The target was the Activator of Hsp90 ATPase homologue 1/2-like C-terminal domain-containing protein from Actinomycetes.

Target sequence: MTNAEQPHATHANGDYQKTIRVQAHPDKLFDALTTPSGLTAWWTDATGSGDTGGELRFSFDPPEPCVMHVDQATRPFSVQWTVTSCDFLPDWVDTHPTFTITPVGGDASELQFRHHGLTPELECIEQCTRGWDHFLESLRQYVEVGRGMPRGSSADKARRIRESS

Starting binder sequence: MFSDEEDQENVNALIAIYKRYVQRLKAAKASGDTSGIIRAYKSFKEELKKAAKNEKGKVLKAYMLDYFKKAIKESQ

Modelled complex:
């Protein structure tokens, strides 16, 4: 717990969290988090609605989607989901991916990501930590230069091979 | 104790204020309550002024005022 030698202090306070600097306007980052086309570009195939009260459905290798209720999406500052169904990753059910976007001057933003409920005692924690580390960088690249590293991309496949062994 | 934690608490407080006042603005616009829009904006500015504690909070406050003004002007 007091392992100060770990460079990935992403689980301080129990939940996975990470703050990244993004060289893009807050609205552009918000769009990437609330539109199916944006979500597909950096994470995985997405359908549905990213607006408050909507439902997002994310496709991974298994045919059953991971389903999210959009608890709130308040442009440009805040997005929160509740995972309502995720058969291949049951540890995620009733957890809350939460994105906070703040301006840092110019056309730059700070993204604070916290996955409420994704904690060290979960069976999936190592896999999910590595996944979020990759896909949050994918999000940054998509928003900054128009090209992400979504599931199934060459960069994602290479990462999975390095981490699976 | 650490400034990063205080910064995040301040950001969260400012966002909570923004969410609350956007809801009040939407209600006032839906009812055609022009006085309510003016009161919401004035109260919003007052609450942001009191809540913004540091340089990061003051920058966020300025952006929130701009977004709120844009929301006032939206016709739908």
């Amino acid at each position: 717990m007091t392992n100060a030698e770990q460079p990935h202090a992403t689980h301080a306070n129990g939940d996975y969290q990470k703050t990244i600097r993004v060289q893009a306007h807050p609205d552009k980052l918000f769009d990437a988090l609330t539109t199916p086309s944006g979500l597909t570009a950096w994470w995985t195939d997405a359908t549905g609605s990213g607006d408050t009260g909507g439902e997002l459905r994310f496709s991974f290798d298994p045919p059953e989607p991971c389903v999210m209720h959009v608890d709130q999406a308040t442009r440009p500052f805040s997005v929160q989901w509740t995972v309502t169904s995720c058969d291949f990753l049951p540890d995620w059910v009733d957890t809350h991916p939460t994105f906070t976007i703040t301006p840092v001057g110019g056309d730059a933003s700070e993204l604070q990501f916290r996955h409420h409920g994704l904690t060290p005692e979960l069976e999936c924690i190592e896999q999910c930590t590595r996944g979020w580390d990759h896909f949050l960088e994918s999000l940054r690249q998509y928003v900054e230069v128009g090209r992400g590293m979504p599931r199934g991309s060459s960069a994602d496949k290479a990462r999975r091979i390095r981490e699976s062994s | 104790m650490f400034s990063d934690e205080e910064d995040q608490e301040n950001v969260n407080a400012l966002i909570a204020i923004y969410k609350r006042y956007v809801q009040r603005l939407k209600a006032a616009k839906a009812s055609g309550d022009t006085s309510g829009i003016i009161r919401a904006y004035k109260s919003f500015k007052e609450e942001l002024k009191k809540a913004a504690k540091n340089e990061k909070g003051k920058v966020l406050k300025a952006y929130m005022l701009d977004y709120f003004k844009k929301a006032i002007k939206e016709s739908q």

All the structures and binding outcomes here were computed, and none was measured in an experiment.

## Trial 1: position 56

With the binder's lysine 56 changed to aspartate, predicted binding was about the same as for the starting design, our first baseline. Lys56, on helix 3, had formed a salt bridge with the target's Glu110, while aspartate made no lasting contact. That bridge apparently contributed little, and the baseline stayed.

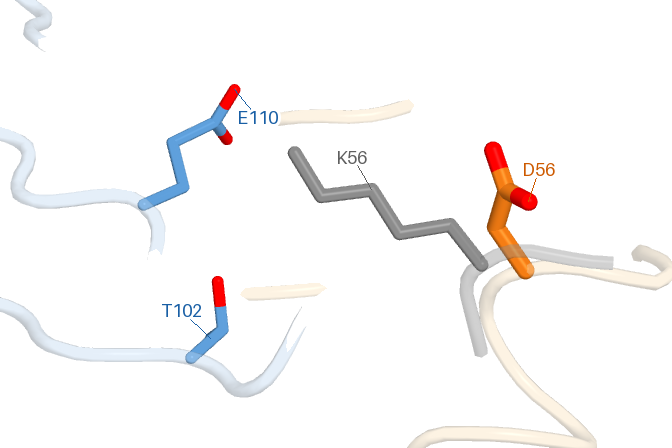
Lysine 56 to aspartate, with the old side chain in gray, the new one in orange, and target residues Thr102 and Glu110 in blue. These views use one predicted model apiece and draw its polar contacts as dashes; the text goes by what most predictions agree on, which may be fewer bonds.

## Trial 2: position 67

Next came tyrosine 67 to histidine, also on helix 3, and the computed verdict was destabilizing for binding. Tyrosine had hydrogen-bonded to the target's Asp27 and rested against Asp27, Pro76 and Phe77. Histidine kept only Pro76, probably being too short to reach the aspartate. The binder's Tyr63 picked up the target's Pro26 and Phe77, but the mutation was dropped.

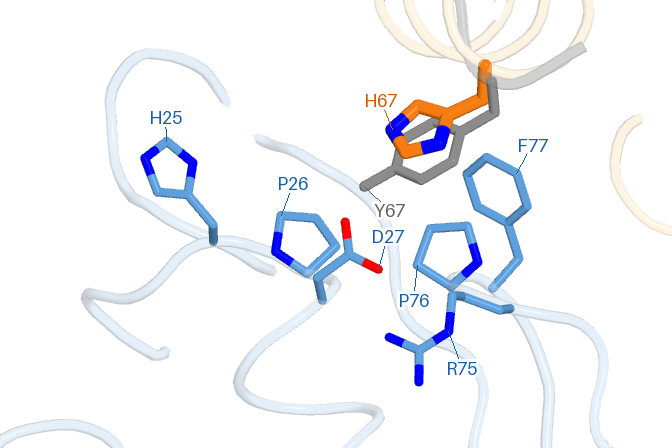
Tyrosine 67 to histidine, shown with target residues Asp27, Pro76 and Phe77.

## Trial 3: position 18

If tyrosine 18 was changed to leucine, binding was expected to be far poorer. From helix 1, the tyrosine had lain against the target's Thr74 and Phe77. With leucine, the binder could not be placed reliably, which suggested that a smaller, branched side chain was no substitute for the broad ring. The baseline held.

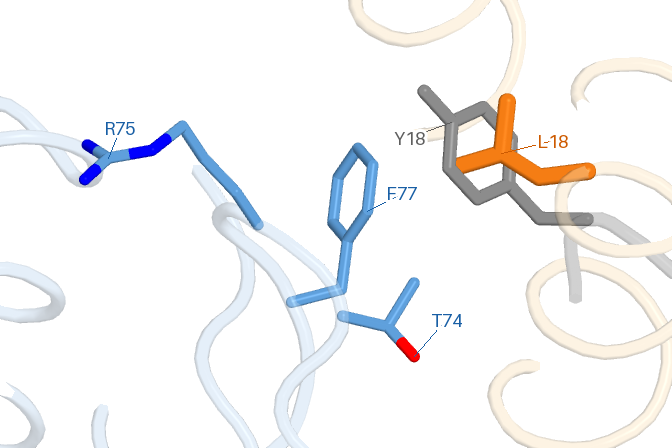
Tyrosine 18 to leucine, beside target residues Thr74, Arg75 and Phe77.

## Trial 4: position 8

Glutamine 8 to aspartate made for an essentially unchanged binder in the prediction. This helix 1 glutamine had touched the target's Gln112, whereas aspartate put a negative charge near the target's Glu110. We might have expected repulsion to hurt, but the position seemed forgiving. Glutamine stayed.

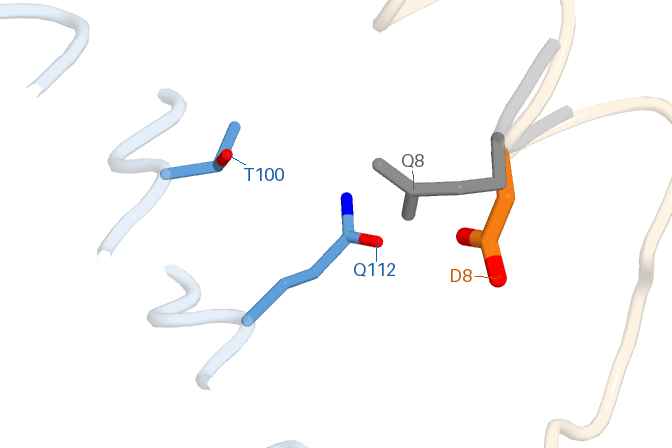
Glutamine 8 to aspartate, with target residues Thr100 and Gln112.

## Trial 5: position 63

For tyrosine 63 to histidine, the calculation gave roughly unaltered binding. Both rings sat against the target's Pro103 from helix 3. Flat aromatic faces pair well with proline, and the smaller ring appeared to be enough. The baseline kept its tyrosine.

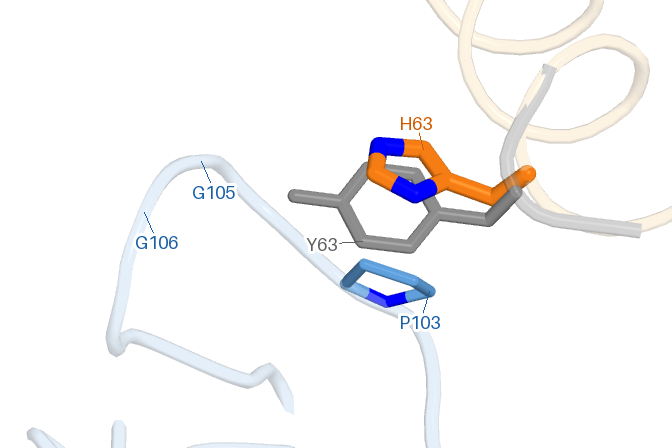
Tyrosine 63 to histidine, near target residues Pro103, Gly105 and Gly106.

## Trial 6: position 64

With methionine 64 changed to tyrosine, modelled binding was much weaker than for the baseline. Methionine had reached from helix 3 to the target's Phe77, and the variant had no dependable bound arrangement. A rigid ring may not have fitted where the flexible chain did, so methionine remained.

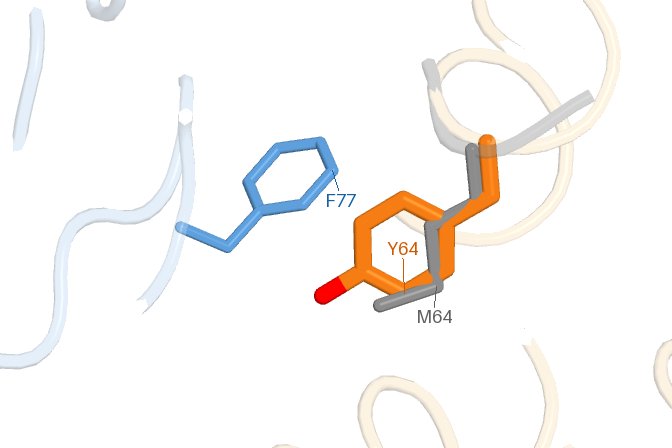
Methionine 64 to tyrosine, next to the target's Phe77.

## Trial 7: position 18

Tyrosine 18 to phenylalanine was predicted to stabilize binding. The ring kept the target's Thr74 and Phe77 and added Pro76, so this largely nonpolar patch perhaps suited a ring without a hydroxyl.

Elsewhere, the binder's Ile15 gained the target's Ser78, and Tyr63 gained Pro26 and Phe77. The binder's Gln8 slipped off Gln112, and Tyr67 stopped packing against Asp27, though their hydrogen bond survived. This design became the baseline.

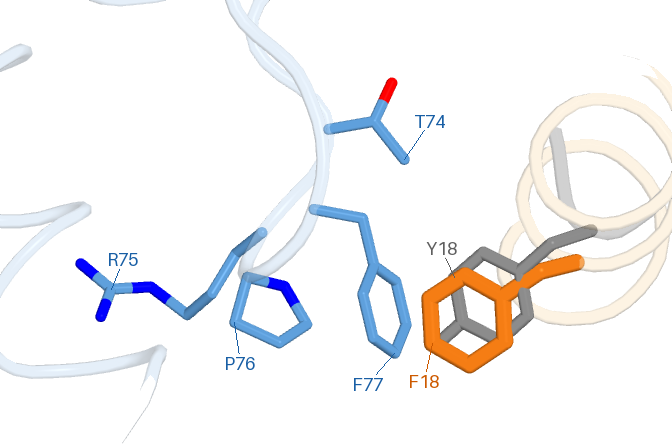
Tyrosine 18 to phenylalanine, among target residues Thr74, Pro76 and Phe77.

## Trial 8: position 60

If leucine 60 became aspartate, the predicted binding was far poorer. This helix 3 leucine had nestled against the target's Phe77 and Pro103, and no convincing complex emerged without it. Burying a charge against such nonpolar neighbours would strip away its water and offer nothing in return, a likely cause of the loss. We kept leucine.

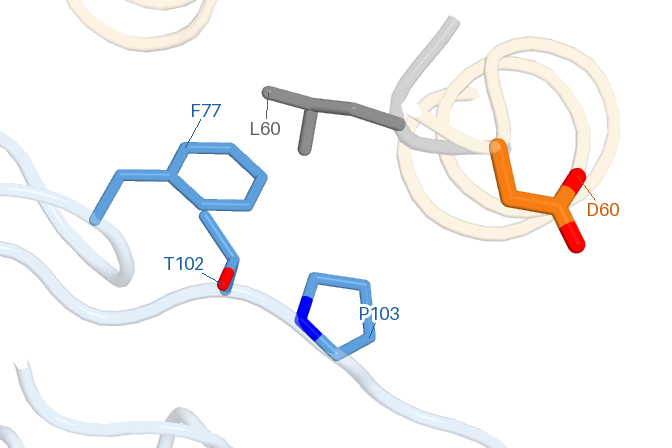
Leucine 60 to aspartate, laid onto the earlier design's pose, with target residues Phe77, Thr102 and Pro103.

## Trial 9: position 60

Leucine 60 to isoleucine made for a much worse binder, according to the calculation. Isoleucine touched the target's Thr102 and Pro103 but lost Phe77, and the binder's Phe18 came away from Pro76. These isomers differ only in where they branch, so shape seemed to matter here as well as hydrophobicity. Leucine stayed again.

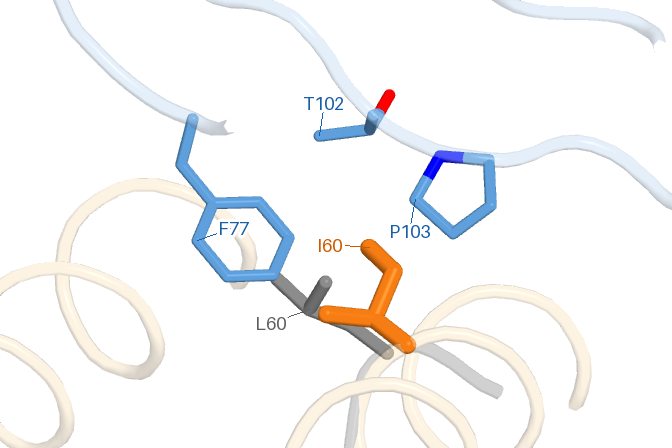
Leucine 60 to isoleucine, facing target residues Phe77, Thr102 and Pro103.

## Trial 10: position 18

The computed result for phenylalanine 18 to arginine was far weaker binding. The ring had covered the target's Thr74, Pro76 and Phe77, while arginine left the binder's placement uncertain. A flexible, charged side chain was presumably a poor match for that surface, and the baseline stood.

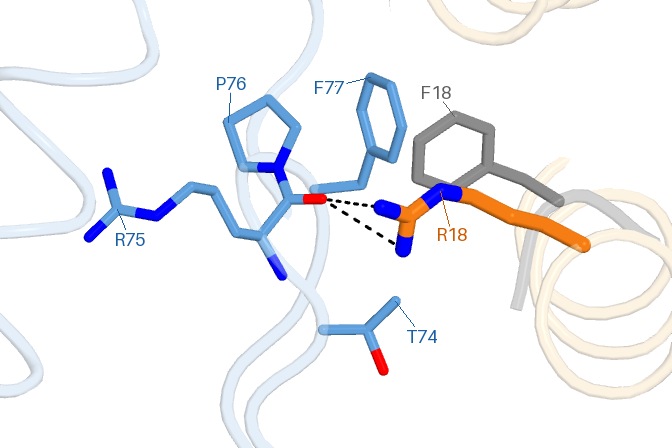
Phenylalanine 18 to arginine, with target residues Thr74, Arg75, Pro76 and Phe77.

## Trial 11: position 67

With tyrosine 67 changed to arginine, predicted binding was stronger than for the baseline. Arginine kept the contact with the target's Pro76 and replaced the hydrogen bond to Asp27 with a salt bridge. Its combination of reach and positive charge plausibly explained the gain.

The binder's Gln8 also regained the target's Gln112, and Lys19 hydrogen-bonded to Gln72, while Phe18 lost Pro76 and Tyr63 lost Pro26. Arg67 joined Phe18 in the new baseline.

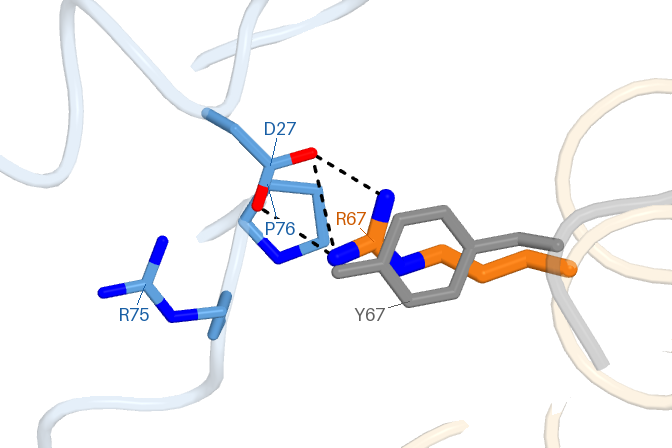
Tyrosine 67 to arginine, beside target residues Asp27, Arg75 and Pro76.

## Trial 12: position 64

For methionine 64 to alanine, the modelled verdict was strongly destabilizing. Alanine still touched the target's Phe77, so the contacts alone did not explain this. Around it, the binder's Gln8 moved its hydrogen bond from Thr100 to Gln112, Lys19 bonded to Ser78, and Tyr63 met Pro26.

Taken together with the tyrosine result, this hinted at a space that alanine underfilled and a ring overcrowded. Methionine was retained.

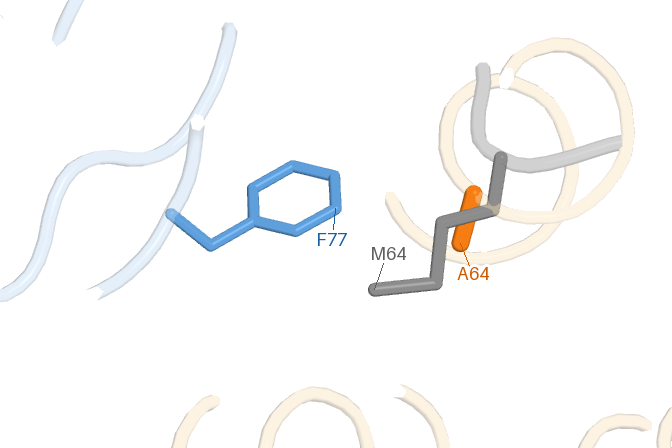
Methionine 64 to alanine, alongside the target's Phe77.

## Trial 13: position 8

If glutamine 8 was changed to methionine, binding was expected to be comparable. In this baseline, glutamine had hydrogen-bonded to the target's Thr100 and leaned on Gln112. Methionine lay against both without the hydrogen bond. As with aspartate, the chemistry here seemed to matter little, and the baseline was unchanged.

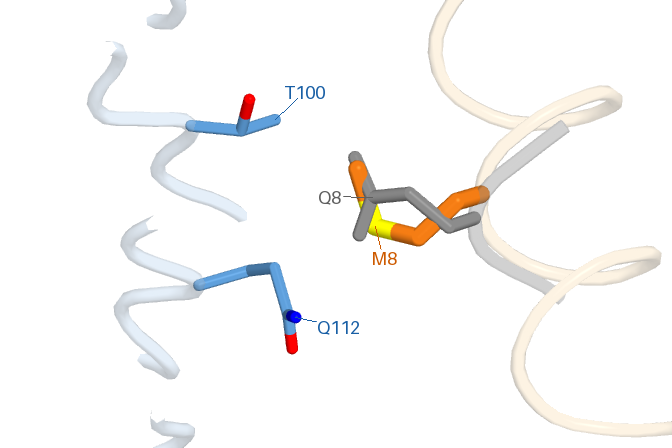
Glutamine 8 to methionine, facing target residues Thr100 and Gln112.

## Trial 14: position 18

Phenylalanine 18 to leucine made for a far worse predicted binder. Phenylalanine had rested on the target's Thr74 and Phe77, and leucine once more gave no trustworthy placement, even with Arg67 present. Being hydrophobic was apparently not enough without an aromatic face, so the mutation was discarded.

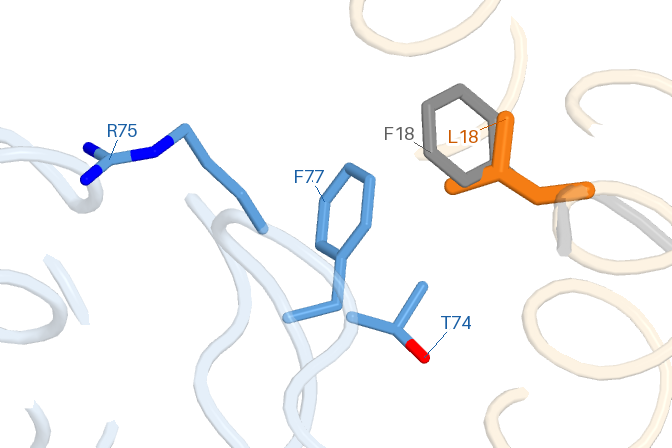
Phenylalanine 18 to leucine, near target residues Thr74, Arg75 and Phe77.

## Trial 15: position 18

For phenylalanine 18 to tryptophan, the calculation gave tighter binding. Tryptophan gave up the target's Thr74, kept Phe77, reached Pro76 and hydrogen-bonded to the backbone of Arg75. Its indole offers both a wide aromatic face and an NH donor, and the two probably worked together. Trp18 was carried forward with Arg67 as the baseline.

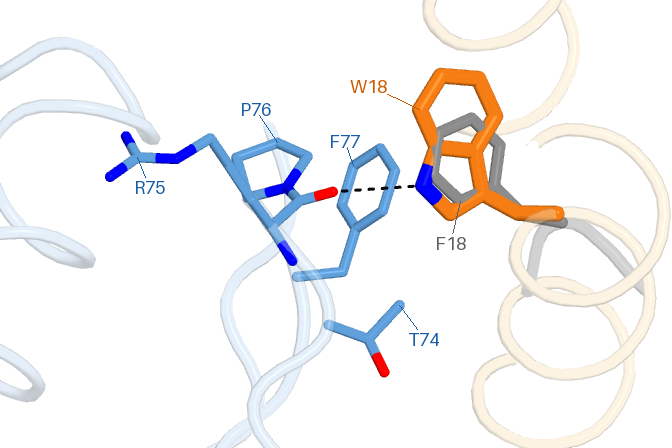
Phenylalanine 18 to tryptophan, among target residues Thr74, Arg75, Pro76 and Phe77.

## Trial 16: position 67

With arginine 67 changed back to tyrosine, predicted binding was weaker than for the baseline. Tyrosine lay against the target's Asp27 and Pro76, but a neutral hydrogen bond to Asp27 replaced the salt bridge. The binder's Tyr63 gained the target's Pro26, and Ile15 lost Ser78. The charge pair seemed to be worth having alongside Trp18 too, and arginine stayed.

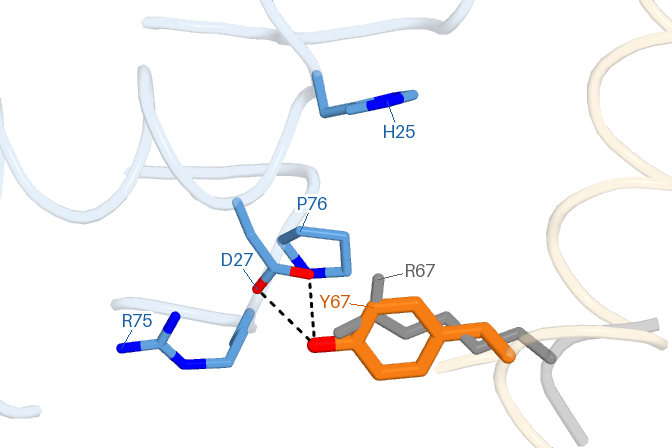
Arginine 67 to tyrosine, with target residues Asp27, Arg75 and Pro76.

## Trial 17: position 63

Tyrosine 63 to aspartate was computed to be strongly destabilizing for binding. Tyrosine had spanned the target's Phe77 and Pro103, and the variant yielded no reliable complex. Since histidine had been tolerated earlier, the likely trouble was losing the ring, bringing charge to a nonpolar surface, or both. The baseline held.

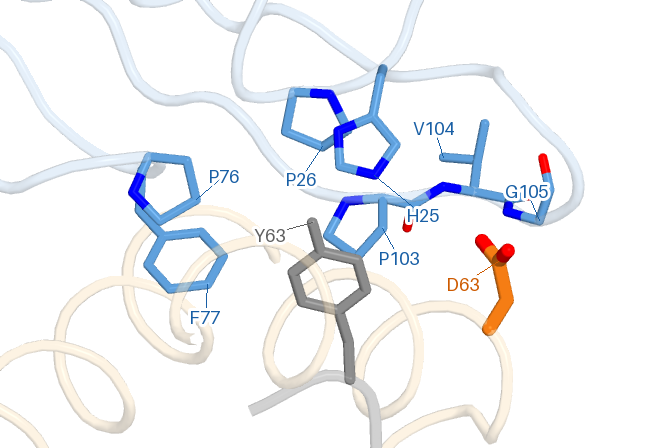
Tyrosine 63 to aspartate, laid onto the earlier design's pose, with target residues Pro26, Phe77 and Pro103.

## What the target asked of a binder

The best design came from trial 15 and carried two mutations, tyrosine 18 to tryptophan and tyrosine 67 to arginine. It was predicted to bind far better than the starting design, with a confidently modelled interface.

Final binder sequence: MFSDEEDQENVNALIAIWKRYVQRLKAAKASGDTSGIIRAYKSFKEELKKAAKNEKGKVLKAYMLDRFKKAIKESQ

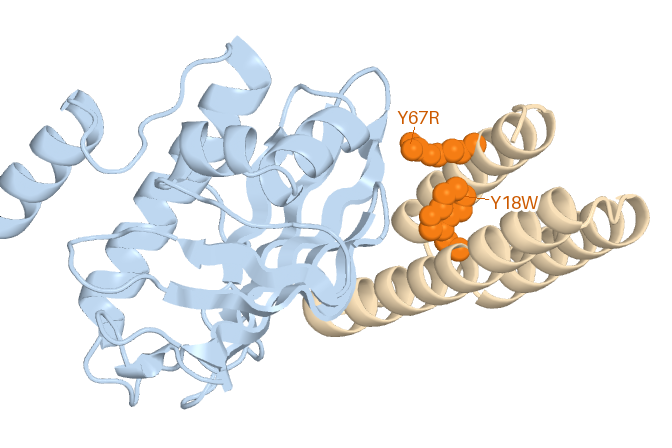
The whole final complex, with the target in pale blue, the binder in pale orange and the side chains that differ from the start as orange spheres.

The interface centred on the target's Phe77, surrounded by the binder's Ile15, Trp18, Leu60, Tyr63 and Met64. The predictions favored an aromatic residue at binder position 18, best of all tryptophan with its bond to the target's backbone. They favored leucine at 60, methionine at 64 and a ring at 63. At 67 they preferred arginine, long enough and suitably charged to pair with the target's Asp27.

Binder positions 8 and 56 tolerated the changes tried, while Val11, Ile15 and Lys19 touched the target but were never varied. The predictions argued against histidine at 67, against charge on the nonpolar patch at 18, 60 or 63, and against uncharged replacements of a different size or shape: leucine at 18, isoleucine at 60, and alanine or tyrosine at 64.